The target is a mycobacterial protein of the WXG100 family, a group associated with type VII secretion. Its site is a largely helical surface where leucines and a loop tryptophan lie among polar side chains. The binder is a 63-residue minibinder with two helices.

Target sequence: MPVTVSRVEASNLASLTAAATELRAKIGQLDALITEQRGSVRRLRAAWRGAAGEGTITQAERNLAAQVQLRDRLAAVQETLDTGGSRLTATRDGLTGVVEALRASGWTVTDAGHAIAPPFPPLLTQFEPGFTALIRRLLRLFDEIDAGTAAGISGVLRQR

Starting design: MSEGEGGSDDDGSDIKAEIKVDMIELAEKILKAAKKEKDEEIREIMLKLVIIIYKAFLVVLEQ

This is the structural model for those sequences.
Amino acid sequence: MPVTVSRVEASNLASLTAAATELRAKIGQLDALITEQRGSVRRLRAAWRGAAGEGTITQAERNLAAQVQLRDRLAAVQETLDTGGSRLTATRDGLTGVVEALRASGWTVTDAGHAIAPPFPPLLTQFEPGFTALIRRLLRLFDEIDAGTAAGISGVLRQR
Amino acid sequence: MSEGEGGSDDDGSDIKAEIKVDMIELAEKILKAAKKEKDEEIREIMLKLVIIIYKAFLVVLEQ
């Protein structure tokens, strides 16, 4: 389905922002717990003697490294959401600004992104192709950023 | 925005599953060692680490 003016205007970018904020909080929680685990593991390595202790401490260090990798992947997802959300918001605001200005001046803007001049004066129709091209470029840009954000998140999550 | 495609949605799930199992195994090993540990200071460090691992596990589970 092609992206339409009404879909962009109705897009739920607030939920994207909320998801990014929640993820940032979880990253912070995990980072604090990783730091606490490092401290405890360091103290145990200094104090827990014997071969059994050495094996368990090594396993703990390996697990902690895996937690760091997960934290880094979540941070990459959060950055992708933040960047994608910012660009989607700017594109939506640009589109709605153009559409609102045209409509306030008597123009019709179809959901497919075609700009139609008011009947008079007739010389305004010469500007229809330019406004249509601008609006449709903004629609494509929004769709590309949305798809690129989703693909970027999938790509980060596939990294192991 | 995320619309799930078959087959590739599970990469994040796979790493989370591996980490979760390892965290529980590790916590259990350390808890068993703490039960045998006679040095109170070392035992307290072990028990603290078990608690921290479970807290981290809960954070990982929510992802």

All structures and binding effects described here are computed predictions, not experimental measurements. Each candidate is made from, and compared with, the best design so far, called the working design.

The first candidate is K55I, in the binder's second helix, where the lysine rests against target L33. The variant is predicted to bind worse and is set aside. The model cannot place it reliably, so no contacts explain the loss.

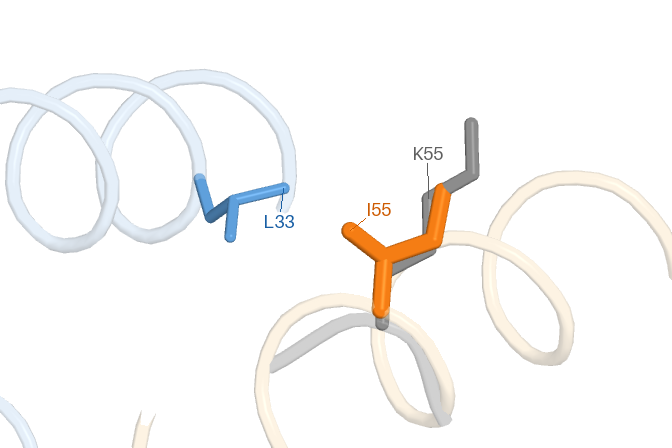
K55I beside target L33, with the old side chain gray, the new one orange and target residues blue. Only one of the repeated predictions is pictured each time, with dashes for its possible hydrogen bonds; the text follows the consensus of the predictions, so the two can differ.

L49F changes a second-helix leucine that lies on target Q37, S40 and V41. When it is introduced, predicted binding improves, and the edit is kept. The phenylalanine retains those partners and also reaches target L44 and A60, probably filling nonpolar space between the target's helices.

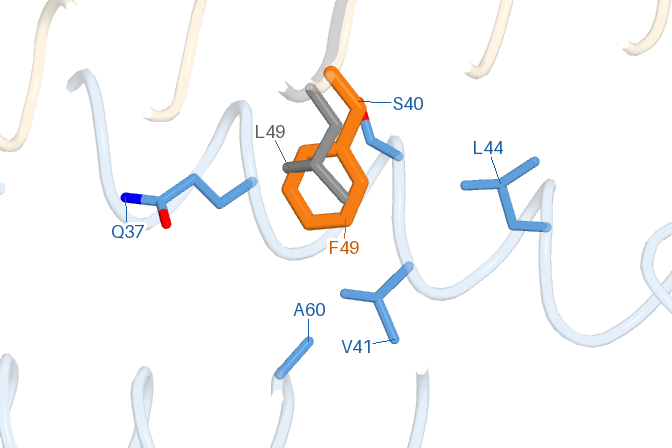
L49F with target Q37, S40, V41, L44 and A60.

In I19L+L26K+V60L, binder I19 touches target N63, A66 and L70, binder L26 lies on target Q59, A60 and N63, and binder V60 meets target L70. The combination sharply reduces predicted binding and is dropped. No dependable pose emerges. Burying a lysine at position 26 could be costly, but that edit is not tested alone.

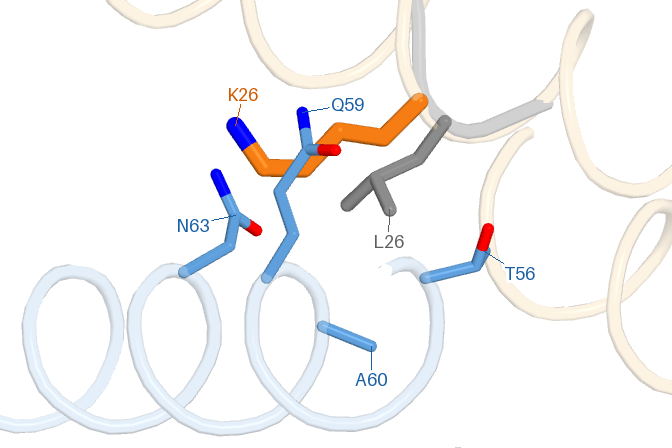
L26K laid onto the earlier design's pose, with target T56, Q59, A60 and N63.

D10R+E25K+I30V alters a loop aspartate that grazes target R158, a glutamate hydrogen-bonded to target Q59, and an isoleucine against target W48 and T56. This variant is expected to bind far worse and is discarded. Its placement is uncertain, so the charge reversals cannot be separated from the smaller side chain at position 30.

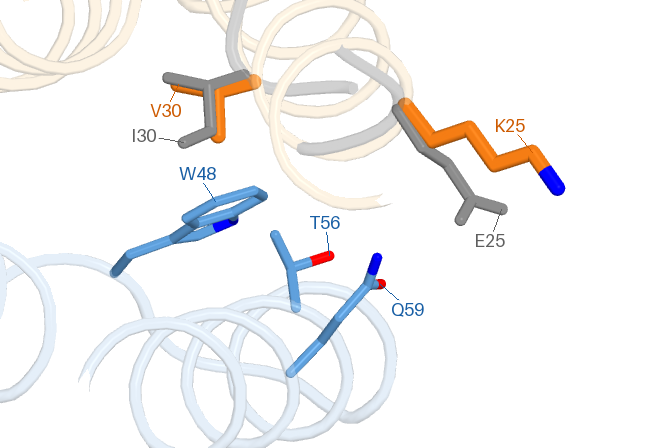
I30V and E25K with target W48, T56 and Q59.

Next comes D11N+M46I+A56V. Binder D11 makes a backbone hydrogen bond to target R160, M46 lies against target L44 and W48, and A56 faces target L33. With these edits, modelled binding is greatly weakened, and none is kept. The new β-branched side chains might fit the second helix poorly, though without a reliable pose this is conjecture.

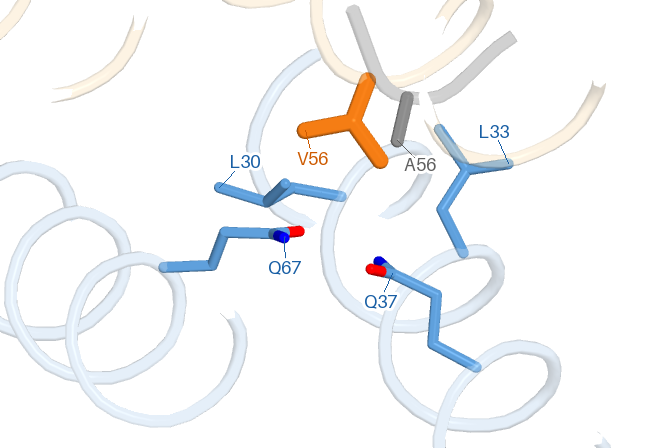
A56V with target L30, L33, Q37 and Q67.

S2V+E25D+I42L changes a serine with no lasting target contact, the glutamate bonded to target Q59, and a second-helix isoleucine on target A47. The effect is to improve predicted binding, and all three edits carry forward. Binder V2 remains free, D25 preserves the hydrogen bond, and L42 adds target W48. Leucine against the indole ring is a plausible source of the gain, but is not isolated.

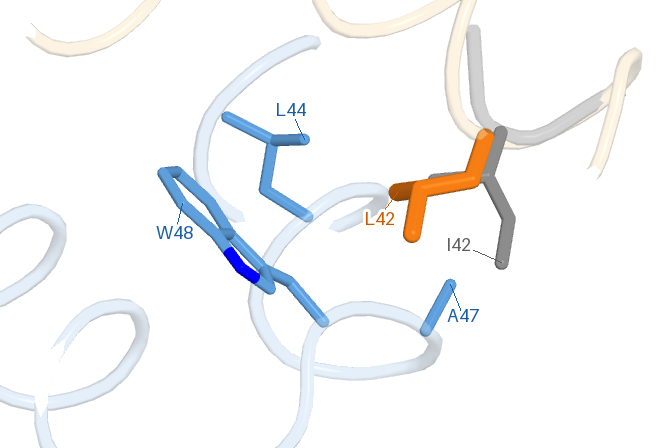
I42L with target L44, A47 and W48.

I53V+E62S+Q63L acts toward the binder's C terminus, where I53 brushes target Q37, E62 forms a salt bridge with target K26, and Q63 lies on target K26 and L74. The variant is predicted to bind better and becomes the working design. Binder V53 still only brushes its neighbor, S62 gives up the salt bridge, and L63 keeps the glutamine's partners. Leucine may better suit target L74 and the hydrocarbon stem of K26.

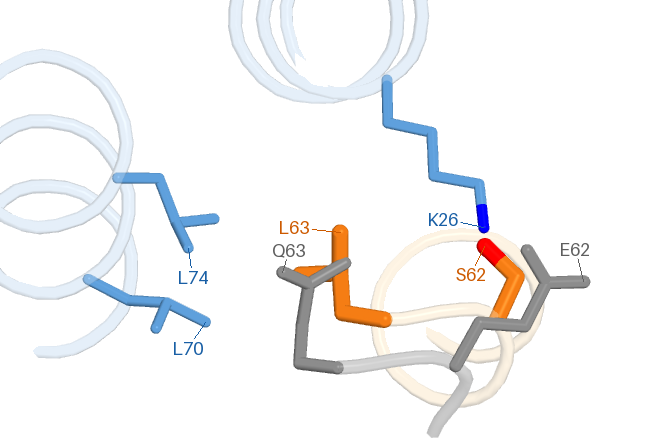
Q63L and E62S with target K26, L70 and L74.

In L42V+I52K+A56F, the original side chains meet target A47 and W48, E36 and Q37, and L33, respectively. When these edits are introduced, computed binding weakens, so they are rejected. Binder V42 loses the tryptophan, K52 trades packing on target Q37 for a hydrogen bond to S40, and F56 spreads across target L30, L33, I34 and Q67. Lost nonpolar packing may outweigh the additions.

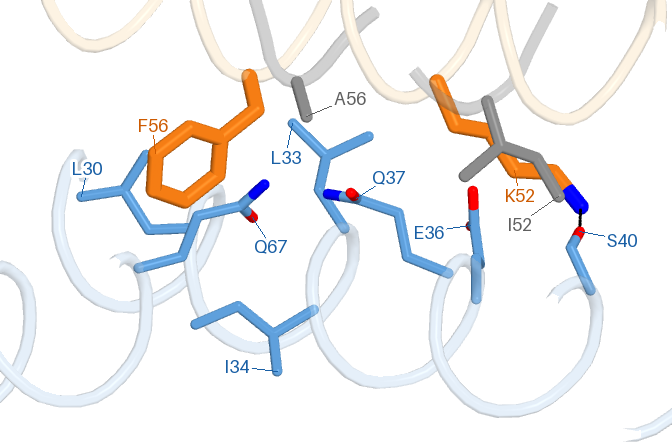
A56F and I52K with target L30, L33, I34, E36, Q37, S40 and Q67.

A56F alone replaces the alanine facing target L33. It does essentially nothing to predicted binding and is not adopted. The ring makes the same broad contacts, while binder I19 loses its hold on target N63 and Q67, perhaps offsetting them. This points to L42V, I52K or both as the previous candidate's liability.

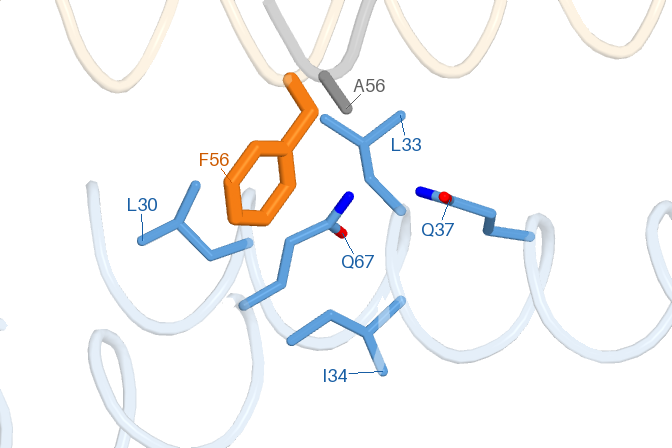
A56F with target L30, L33, I34, Q37 and Q67.

I19R+A33H+M46A edits the isoleucine on target N63, A66, Q67 and L70, along with two residues touching target W48. The variant is expected to bind worse and is dropped. Binder H33 gains hydrogen bonds to target T56 and the A52 backbone, and A46 touches target L44 and W48. However, R19 only skims target A66, and binder D22 loses its bonds to target Q59 and N63, suggesting a loosened first helix.

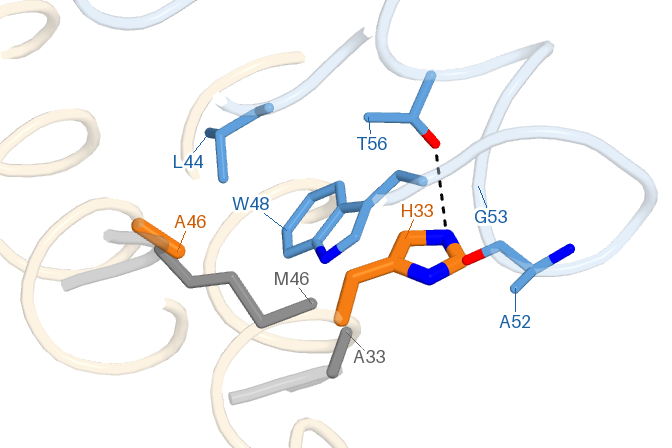
A33H and M46A with target L44, W48, A52, G53 and T56.

I45T changes a second-helix residue lying on target R43 and L44. With it, modelled binding is essentially unchanged, and the isoleucine stays. Threonine keeps only the leucine contact, so packing against the arginine appears dispensable.

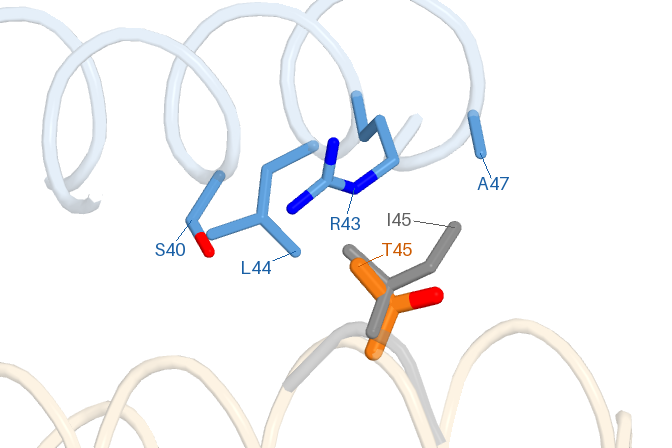
I45T with target S40, R43, L44 and A47.

K29G+F49I+A56R replaces a lysine hydrogen-bonded to target Q59, the phenylalanine on target S40, V41 and L44, and the alanine by target L33. Predicted binding falls steeply, and the set is discarded. No trustworthy pose results. A helix-destabilizing glycine, loss of the ring, or a charge beside leucine could each contribute.

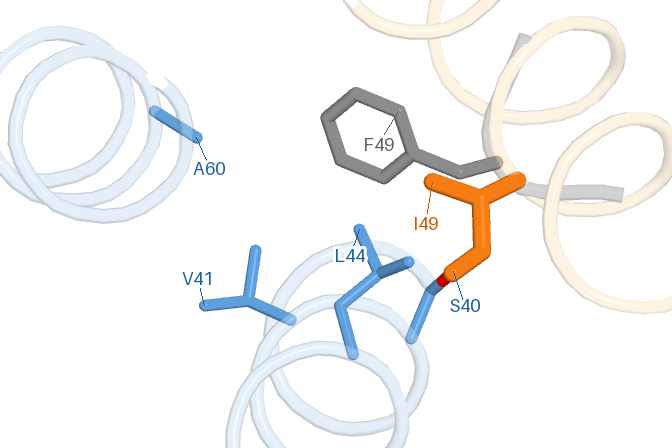
F49I laid onto the earlier design's pose, with target S40, V41, L44 and A60.

I15V shortens a first-helix side chain touching target A66. The variant is predicted to bind about the same and is not retained. Valine makes no steady contact, which suggests the isoleucine contributes little.

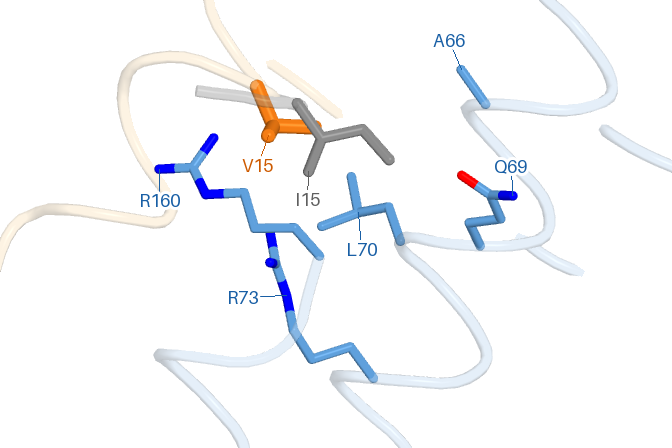
I15V with target A66, Q69, L70, R73 and R160.

I19V+L26I+I45V involves the isoleucine over target A66, Q67 and L70, the leucine on target Q59, A60 and N63, and the isoleucine on target R43 and L44. When they are exchanged, computed binding hardly moves, and the working design stands. Binder I26 and V45 keep their partners, while V19 retains target A66 and its backbone bond to N63. These positions seem to tolerate modest aliphatic changes.

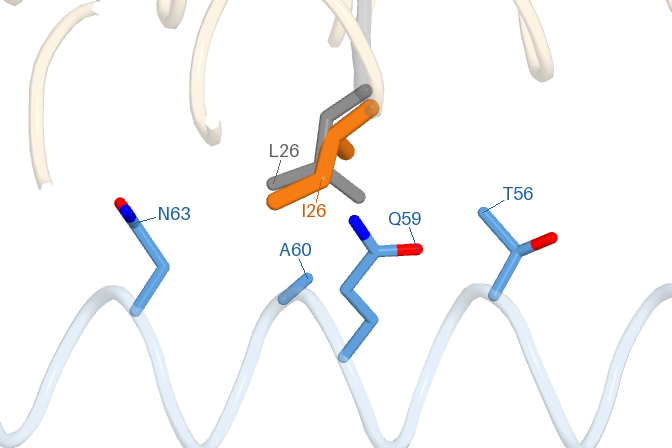
L26I with target T56, Q59, A60 and N63.

E3L+I15F+L26F alters a loop glutamate without steady target contact, the isoleucine by target A66, and the leucine on target Q59, A60 and N63. The combination improves predicted binding and is adopted. Binder L3 settles against target L13, L88, F142 and D146, and both V2 and L3 form backbone hydrogen bonds with D146. Binder F15 extends to target Q69, L70 and R73, while F26 keeps the leucine's partners. The anchored tail and broader packing probably both help, though their shares are unknown.

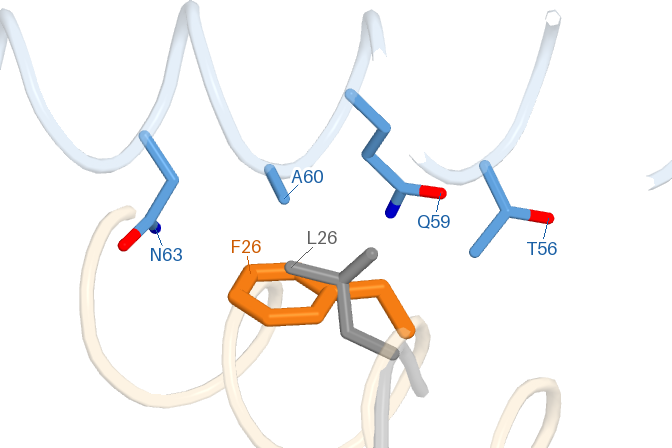
L26F with target T56, Q59, A60 and N63.

I19Y replaces the isoleucine that covers target A66, Q67 and L70 and bonds to N63 through the backbone. The variant is predicted to bind far worse and is rejected. Tyrosine gains a hydrogen bond to target R73 but loses N63 and Q67, and binder F15 slips off target A66 and Q69. The neighboring rings likely compete for space.

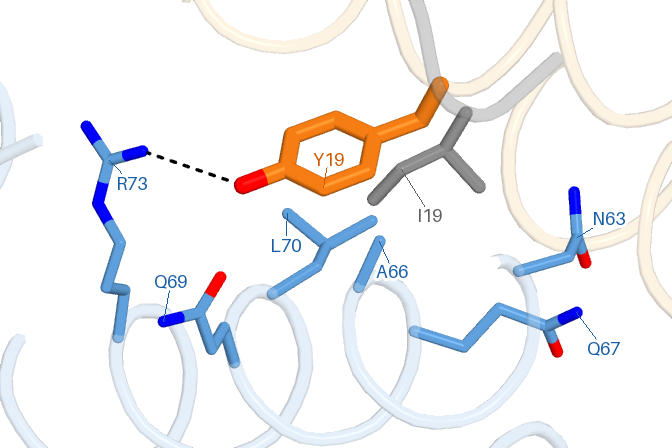
I19Y with target N63, A66, Q67, Q69, L70 and R73.

The best design overall combines L49F, S2V+E25D+I42L, I53V+E62S+Q63L and E3L+I15F+L26F. It is predicted to bind far better than the starting design, with a confidently modelled interface.

Final design: MVLGEGGSDDDGSDFKAEIKVDMIDFAEKILKAAKKEKDEELREIMLKFVIIVYKAFLVVLSL

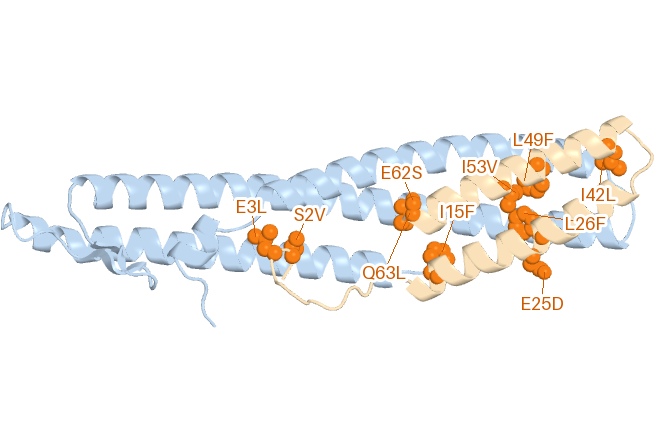
The final complex, with the target pale blue, the binder pale orange and side chains that differ from the start as orange spheres.

The predictions favor a binder that lays well-fitted nonpolar side chains along the target's helices. The clearest case is phenylalanine at binder position 49, over target V41, L44 and A60. Supported only as parts of combinations are leucine at 42 by target W48, leucine at 63 by target L74, phenylalanines at 15 and 26, and a leucine at 3 that reaches target L13, L88 and F142. Binder position 19 is best kept compact and aliphatic, while D22, D25 and K29 supply hydrogen bonds around target Q59.

The predictions disfavor tyrosine at binder position 19 and isoleucine in place of K55. Combinations that put charges at packing positions 19, 26, 52 or 56 also fare poorly. Extra contacts alone are no guarantee: a ring at position 56 brings no predicted gain, and new hydrogen bonds do not rescue variants that disturb the surrounding packing.